Scientist: What surface does the nanobody cover on this target, a DUF4333 domain-containing protein from Sphingomonadales? Both chains are numbered sequentially, with no antibody scheme.

Target: MAALIGCSGGIASATCEDVAARAVEIAASEPIQIRSTADPREIARTPADLRCTASAVLSDERATTLYLRAYDDNGSLMVAYQEHPFD

Starting nanobody: QVQLQESGGGLVQAGGSLRLSCAASGRLSDDGLEGWFRQAPGKEREFVAAIWVSDGSTNYADSVKGRFTISRDNAKNTVYLQMNSLKPEDTAVYYCAAQIWGRGYPPSSYWGQGTQVTVSS

Computed backbone of the complex, before any changes:
Amino acid sequence: MAALIGCSGGIASATCEDVAARAVEIAASEPIQIRSTADPREIARTPADLRCTASAVLSDERATTLYLRAYDDNGSLMVAYQEHPFD
Amino acid sequence: QVQLQESGGGLVQAGGSLRLSCAASGRLSDDGLEGWFRQAPGKEREFVAAIWVSDGSTNYADSVKGRFTISRDNAKNTVYLQMNSLKPEDTAVYYCAAQIWGRGYPPSSYWGQGTQVTVSS
């Protein structure tokens, strides 16, 4: 199940380093890109949901805290990120 | 589906001004940003200016601060870039873009087709 979604082993084996790296890849095709991340930290983990923070520098030159989330979508591991906490 | 259309590009002498417009056809959510990016020949596309939909806050690349102003007319669903004191190094194709947050899901993004700005010395 792993090769097409870019992560093997699902959420149980994912780290916040993996999640931050994936967010950088996703953002490369977005208007605002992530130039760098640092100090990824786990906030919460369940079998279905991994949440992290990381420091980031964005392509509009801002330094910010990113809130990152990995989740399963029908067998595909997905990564989302935003500049404020998830609801 | 959202489509973005730029207008207002053209040829102008250094020191002059232009105003670019970006009209959106379709509904943008209240959570995201709209911005301007530019690409000169042989260079990577670079950030110029952005405005956040939720609070109207703005950000600018250092190379355009004090000369360019981004603004939004919510009633017309249109974003503007006022470009003053233009320099030859501002010559580029200017793209409008929108990035809409997915609220716990990956963001969506949209790009316009681009409008040429040429600043002659």

Colleague: It covers a loop bearing E30, P31 and I32, a charged stretch from D60 to R62, and strands carrying Y71, Y81 and Q82. The binder's framework aromatics meet P31 and I32, its CDR2 loop meets the charged stretch, and its CDR3 loop reaches across the strands. All structures and outcomes here are predictions, and real binding may differ.

Scientist: The first candidate changes the binder's A to T at position 98, in CDR3. What happens?

Colleague: A98 only grazes target P31. The change is predicted to improve binding, so this becomes the reference, the design that further changes build on and are compared with. Threonine also just grazes P31, leaving the gain unexplained.

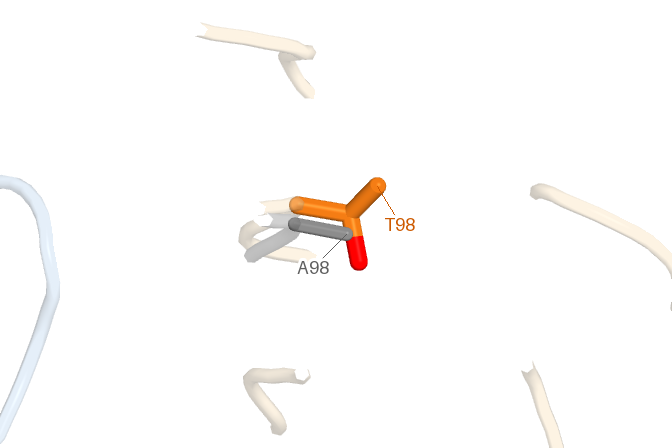
A to T at position 98, old side chain gray and new orange, with no target residue (otherwise blue) close enough to draw. Here and below, any dashes link polar atoms that lie close in one sampled model; the text goes by what most predictions agree on, which may be fewer bonds.

Scientist: What about D to S at position 31, in CDR1, with R to E at position 103, in CDR3?

Colleague: D31 hydrogen-bonds to target H84, and R103 brushes target Q82. Predicted binding is weaker. The H84 bond goes, binder W101 loses target E83, and E103 sits near target D87. Lost contacts and charge repulsion may both contribute.

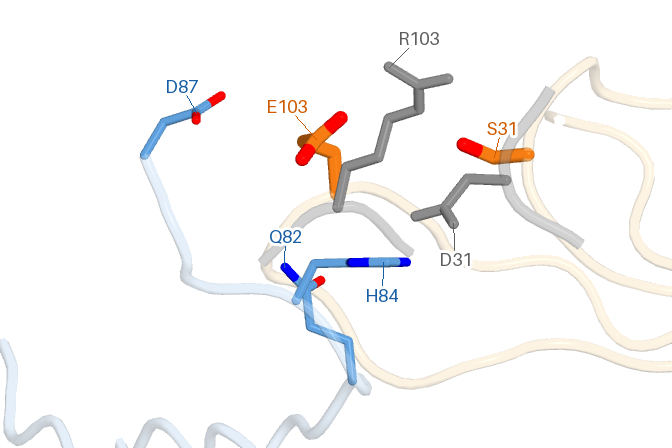
D to S at position 31 and R to E at position 103, with target Q82, H84 and D87.

Scientist: And Y to R at position 105 with S to Y at position 109, both in CDR3?

Colleague: Y105 rests against target Y71, while S109 hydrogen-bonds to target E30 and touches P31. Predicted affinity is far lower, and the binder cannot be placed reliably. Losing an aromatic contact or crowding the target loop could be responsible.

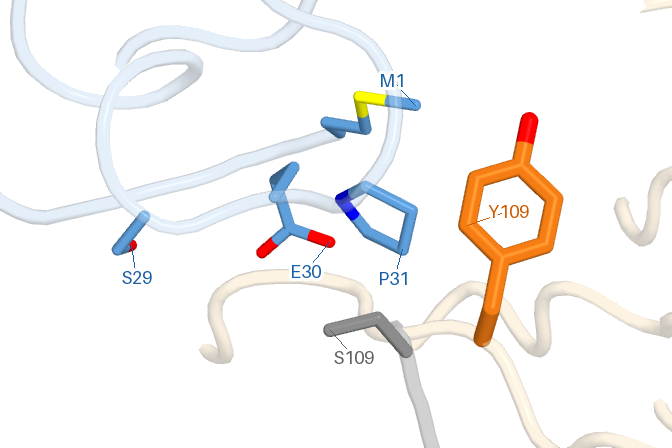
S to Y at position 109, with target S29, E30 and P31.

Scientist: What does P to K at position 106 do?

Colleague: This CDR3 proline contacts target A2 and Y71. The modelled interaction gets much weaker. No dependable arrangement emerges, perhaps because proline's rigid ring helps shape the loop.

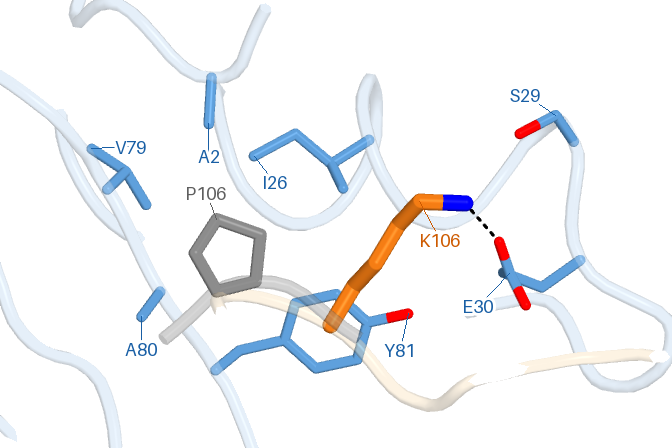
P to K at position 106, with target A2, I26 and Y81.

Scientist: Suppose we combine A to S at position 97 with R to T at position 103?

Colleague: A97, at the base of CDR3, lies against target P31, and R103 skims Q82. The pair is predicted to impair binding severely, leaving no trustworthy contacts. A hydroxyl may suit the nonpolar P31 poorly, though neither change is isolated.

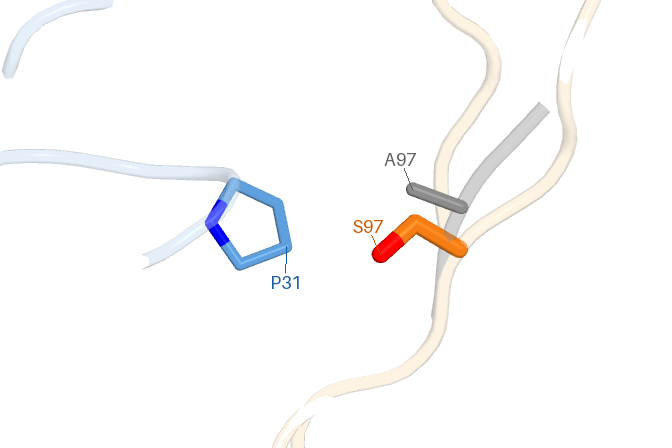
A to S at position 97, with target P31.

Scientist: How about Q to Y at position 99, in CDR3, and Y to F at position 105?

Colleague: Q99 touches target P31 and hydrogen-bonds to the I32 backbone, while Y105 meets Y71. Predicted binding is much weaker, with the binder's placement uncertain. Replacing glutamine's amide or removing the hydroxyl at 105 might be the cause.

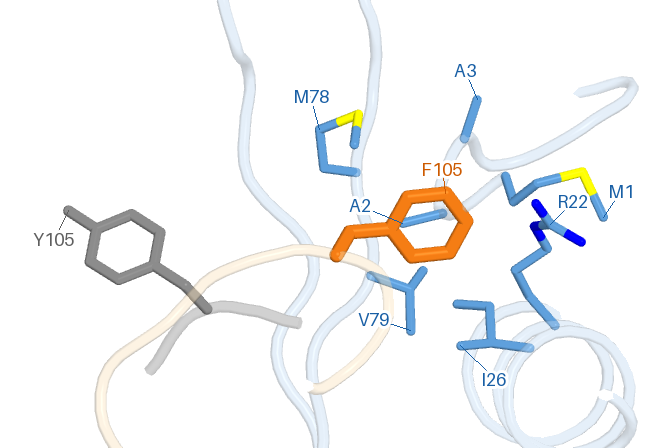
Y to F at position 105, overlaid on the reference pose, with target R22, I26 and V79.

Scientist: And R to N at position 103 with G to D at position 104?

Colleague: R103 has only its light contact, but the G104 backbone hydrogen-bonds to target R69 and Q82. This candidate is predicted to diminish binding. N103 grazes target A80, and D104 finds no lasting partner. Glycine may permit a backbone shape that those bonds need.

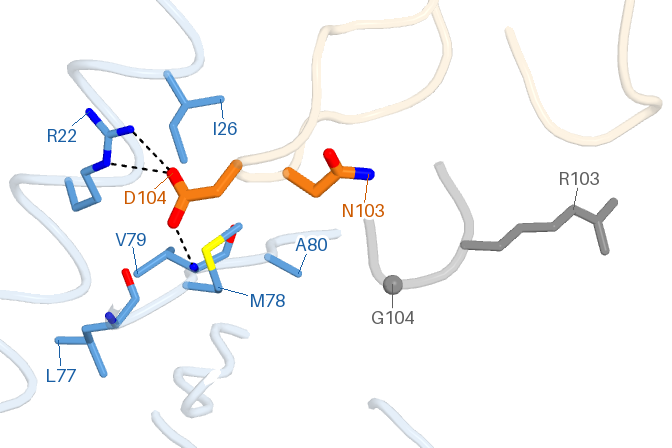
R to N at position 103 and G to D at position 104, with the old binder overlaid on the new pose near target V79 and A80.

Scientist: In CDR2, what comes of N to H at position 59?

Colleague: N59 hydrogen-bonds to both the backbone and side chain of target D60, and touches target R62. Predicted affinity is lower. Histidine keeps the backbone bond and lies against both residues, so the missing bond to the D60 side chain is the likely cost.

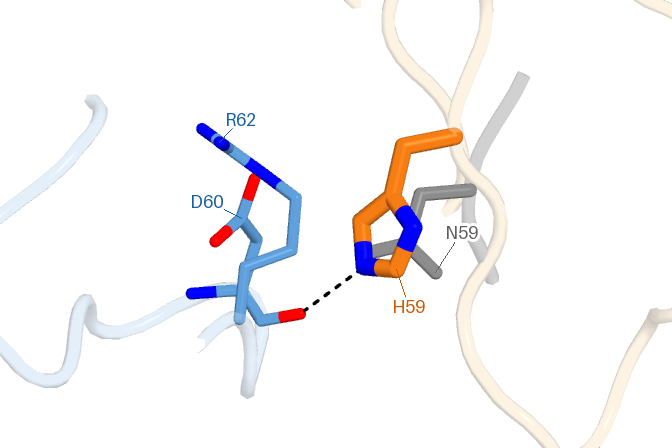
N to H at position 59, with target D60 and R62.

Scientist: What about Q to W at position 99 with W to L at position 101?

Colleague: Q99 meets target P31 and the I32 backbone, while W101 lies across target Y81, Q82 and E83. The pair is predicted to boost binding greatly and becomes the reference. W99 covers P31 and I32, and L101 nestles among target I32, L58, Y81 and E83.

The binder also shifts. Its D62 gains a backbone hydrogen bond to target E61, while L33 leaves I32, A97 leaves P31, and N59 loses its bond to the D60 side chain. A better hydrophobic fit probably outweighs those losses, though neither change can take sole credit.

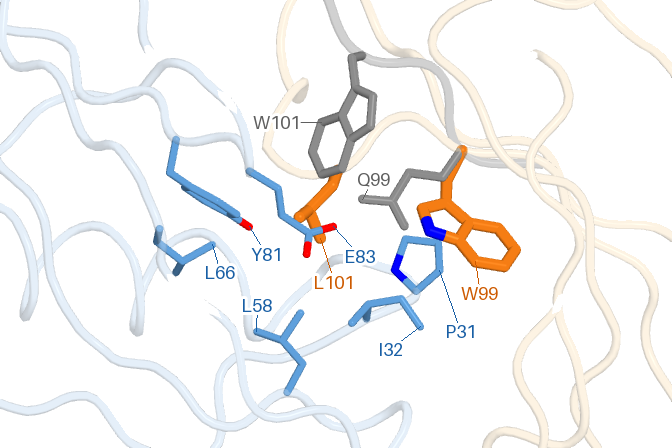
Q to W at position 99 and W to L at position 101, with the old binder overlaid on the new pose near target P31, I32, L58 and Y81.

Scientist: From there, L to F at position 101 and G to S at position 102?

Colleague: L101 occupies that site by I32 and L58, and G102 lightly touches target M1, A80 and Y81. The modelled interaction gets far weaker, with no reliable placement. A rigid ring may fit the site badly, although serine could also disturb the loop.

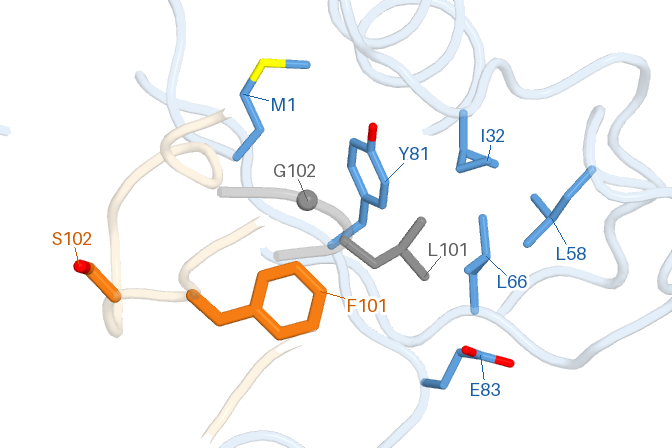
L to F at position 101 and G to S at position 102, overlaid on the reference pose, with target I32, L58 and Y81.

Scientist: And G to Q at position 102 with R to G at position 103?

Colleague: Both old residues make only glancing contacts, G102 with target M1, A80 and Y81, and R103 now with M1 and E30. Predicted binding is stronger, making this the reference. Both new residues form backbone hydrogen bonds with Y81, and Q102 lies against Q82. Binder Y105 gains contact with A80 and a hydrogen bond to Q82, while L101 loses Y81. Moving the glycine may let CDR3 settle along the target strand.

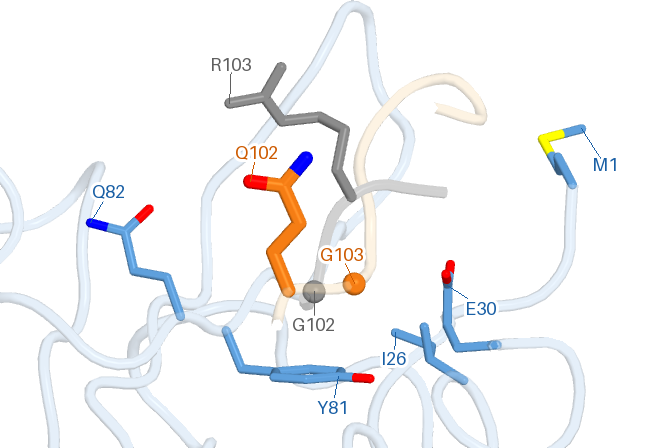
G to Q at position 102 and R to G at position 103, with target E30, Y81 and Q82.

Scientist: What if N to H at position 59 accompanies Q to K at position 102?

Colleague: N59 bonds to the target's D60 backbone and touches R62, while Q102 engages Y81 and Q82. Predicted affinity is much lower. H59 keeps those contacts and K102 still meets Q82, but its Y81 bond is gone, and binder W52 leaves R62. Loosening two areas together may explain the drop.

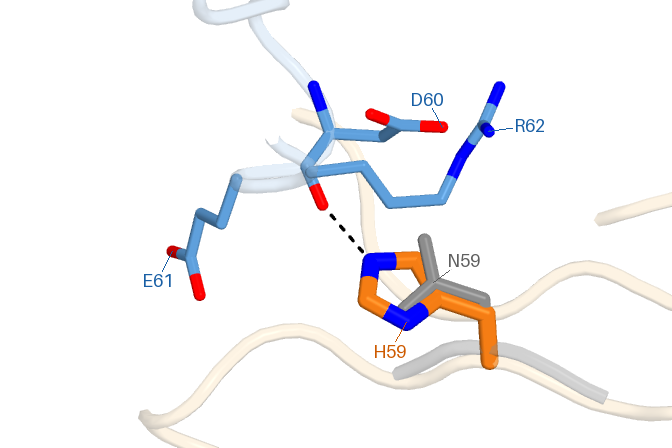
N to H at position 59, with target D60, E61 and R62.

Scientist: How does L to P at position 101 fare with G to S at position 103?

Colleague: L101 contacts target I32, L58 and E83, and G103 bonds backbone to backbone with Y81. These changes are predicted to impair binding sharply. No credible complex emerges, possibly because both restrict the backbone where it follows the strand.

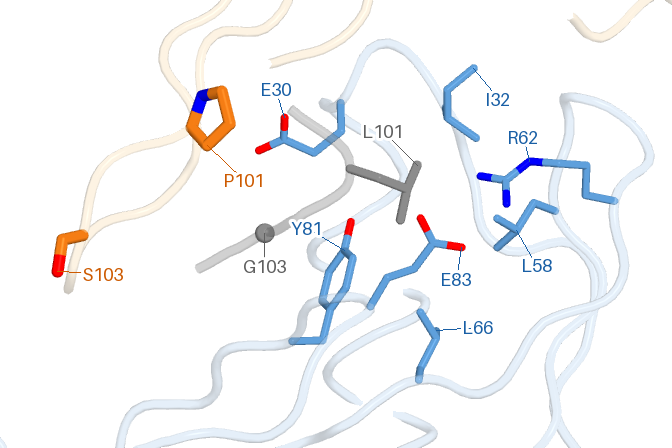
L to P at position 101 and G to S at position 103, overlaid on the reference pose, with target I32, L58 and Y81.

Scientist: And L to G at position 101 alone?

Colleague: That removes the side chain touching I32, L58 and E83. Predicted binding is far weaker. Glycine merely brushes target Q82 and E83, and binder Q102 loses its bond to Y81, suggesting that leucine also anchors the neighboring backbone.

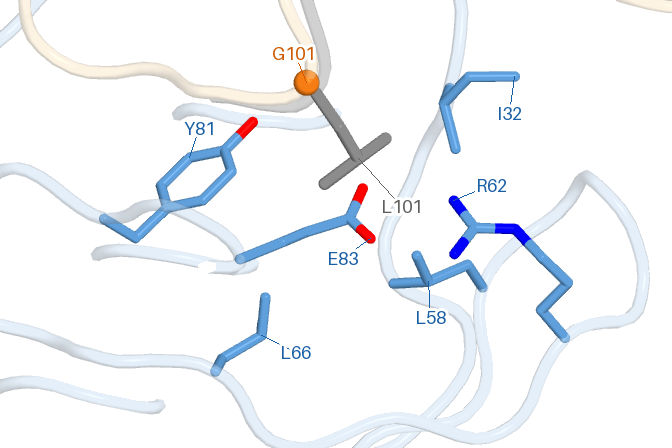
L to G at position 101, with target I32, L58 and E83.

Scientist: What follows from W to N at position 99?

Colleague: W99 covers target P31 and I32. The modelled interaction gets much weaker, and the binder's position becomes uncertain. A small polar amide probably cannot replace that broad nonpolar face.

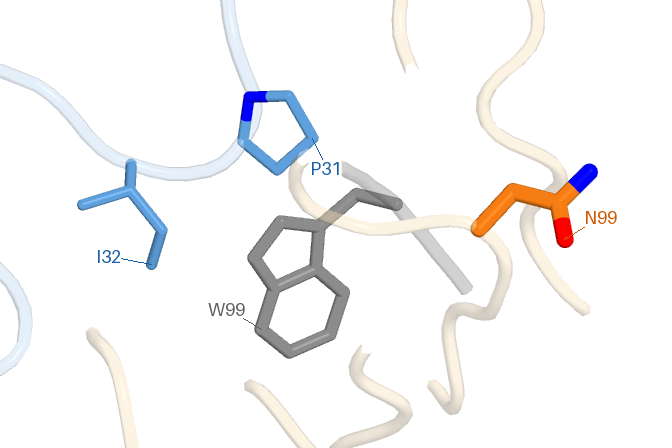
W to N at position 99, overlaid on the reference pose, with target P31 and I32.

Scientist: What about L to Y at position 101?

Colleague: Leucine again starts against I32, L58 and E83. Tyrosine is predicted to diminish binding greatly. There are no dependable contacts to read, but its ring may be too bulky here.

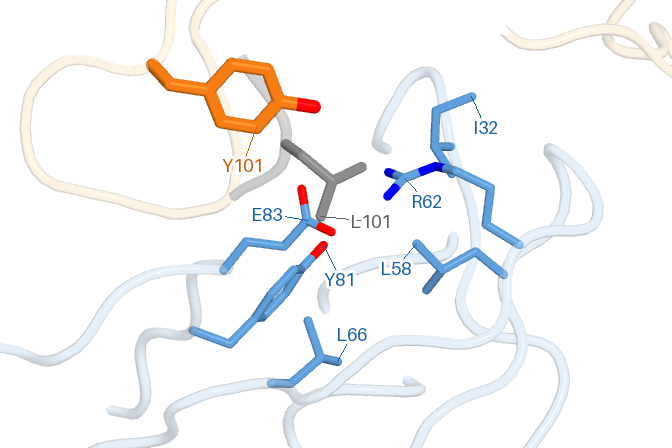
L to Y at position 101, overlaid on the reference pose, with target I32, L58 and E83.

Scientist: And G to T at position 103 with Y to T at position 105?

Colleague: G103 pairs with the target's Y81 backbone, while Y105 touches A80 and bonds to Q82. Predicted affinity is far lower, without a convincing bound structure. Branched threonine might distort the backbone at 103 or lack the reach at 105.

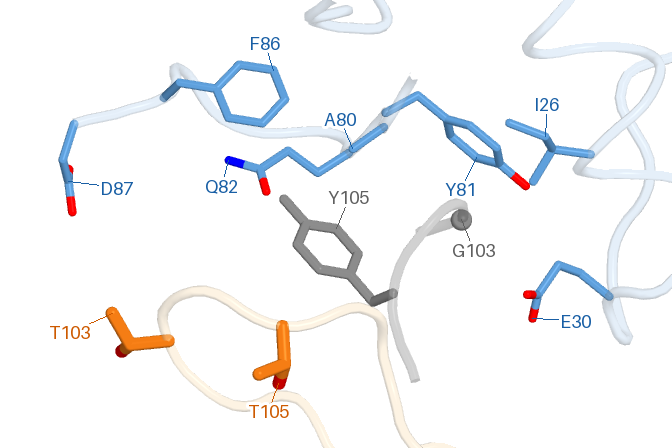
G to T at position 103 and Y to T at position 105, overlaid on the reference pose, with target A80, Y81 and Q82.

Scientist: What does L to W at position 101 do?

Colleague: It restores the starting residue where leucine meets I32, L58 and E83. Predicted binding is much weaker, and no placement is reliable. Tryptophan is accommodated in the starting design, so the trouble is probably context: W99 and the altered loop may leave it too little room.

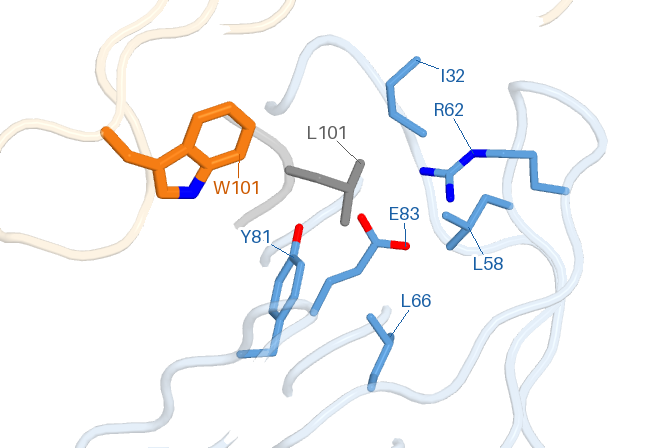
L to W at position 101, overlaid on the reference pose, with target I32, L58 and Y81.

Scientist: Which candidate is best overall?

Colleague: The current reference, whose predicted binding is far stronger than the starting design's. It carries A to T at position 98, Q to W at position 99, W to L at position 101, G to Q at position 102 and R to G at position 103.

Final nanobody: QVQLQESGGGLVQAGGSLRLSCAASGRLSDDGLEGWFRQAPGKEREFVAAIWVSDGSTNYADSVKGRFTISRDNAKNTVYLQMNSLKPEDTAVYYCATWILQGGYPPSSYWGQGTQVTVSS

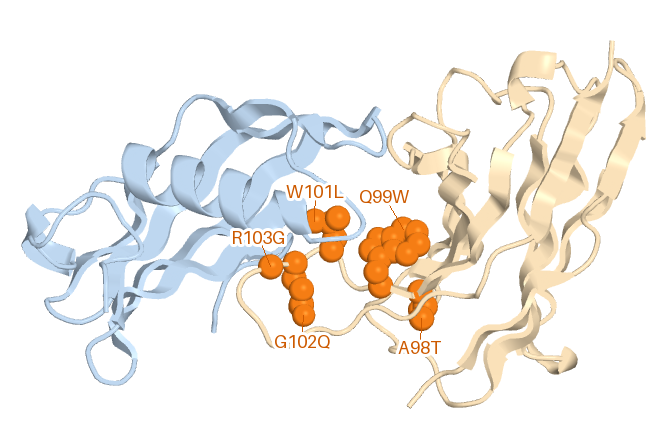
The final complex, target pale blue and binder pale orange, with side chains that differ from the start as orange spheres.

Scientist: So what does this target want from a binder?

Colleague: The predictions favor aromatic cover over target P31 and I32, from binder W99 and framework F37, with W111 also on P31. Beside that, they favor leucine at 101, a medium-sized aliphatic side chain reaching I32 and L58. Along the target's A80 to Q82 strand, they favor backbone hydrogen bonds from Q102 and a flexible G103, supported by Y105. At target D60 and R62, binder F47 and W52 supply packing, and asparagine is preferred to histidine at 59.

In this setting, they disfavor aromatics or glycine at 101 and a small polar residue at 99. Proline at 101 and replacements for G103 or Y105 also look risky, though that evidence comes only from paired changes.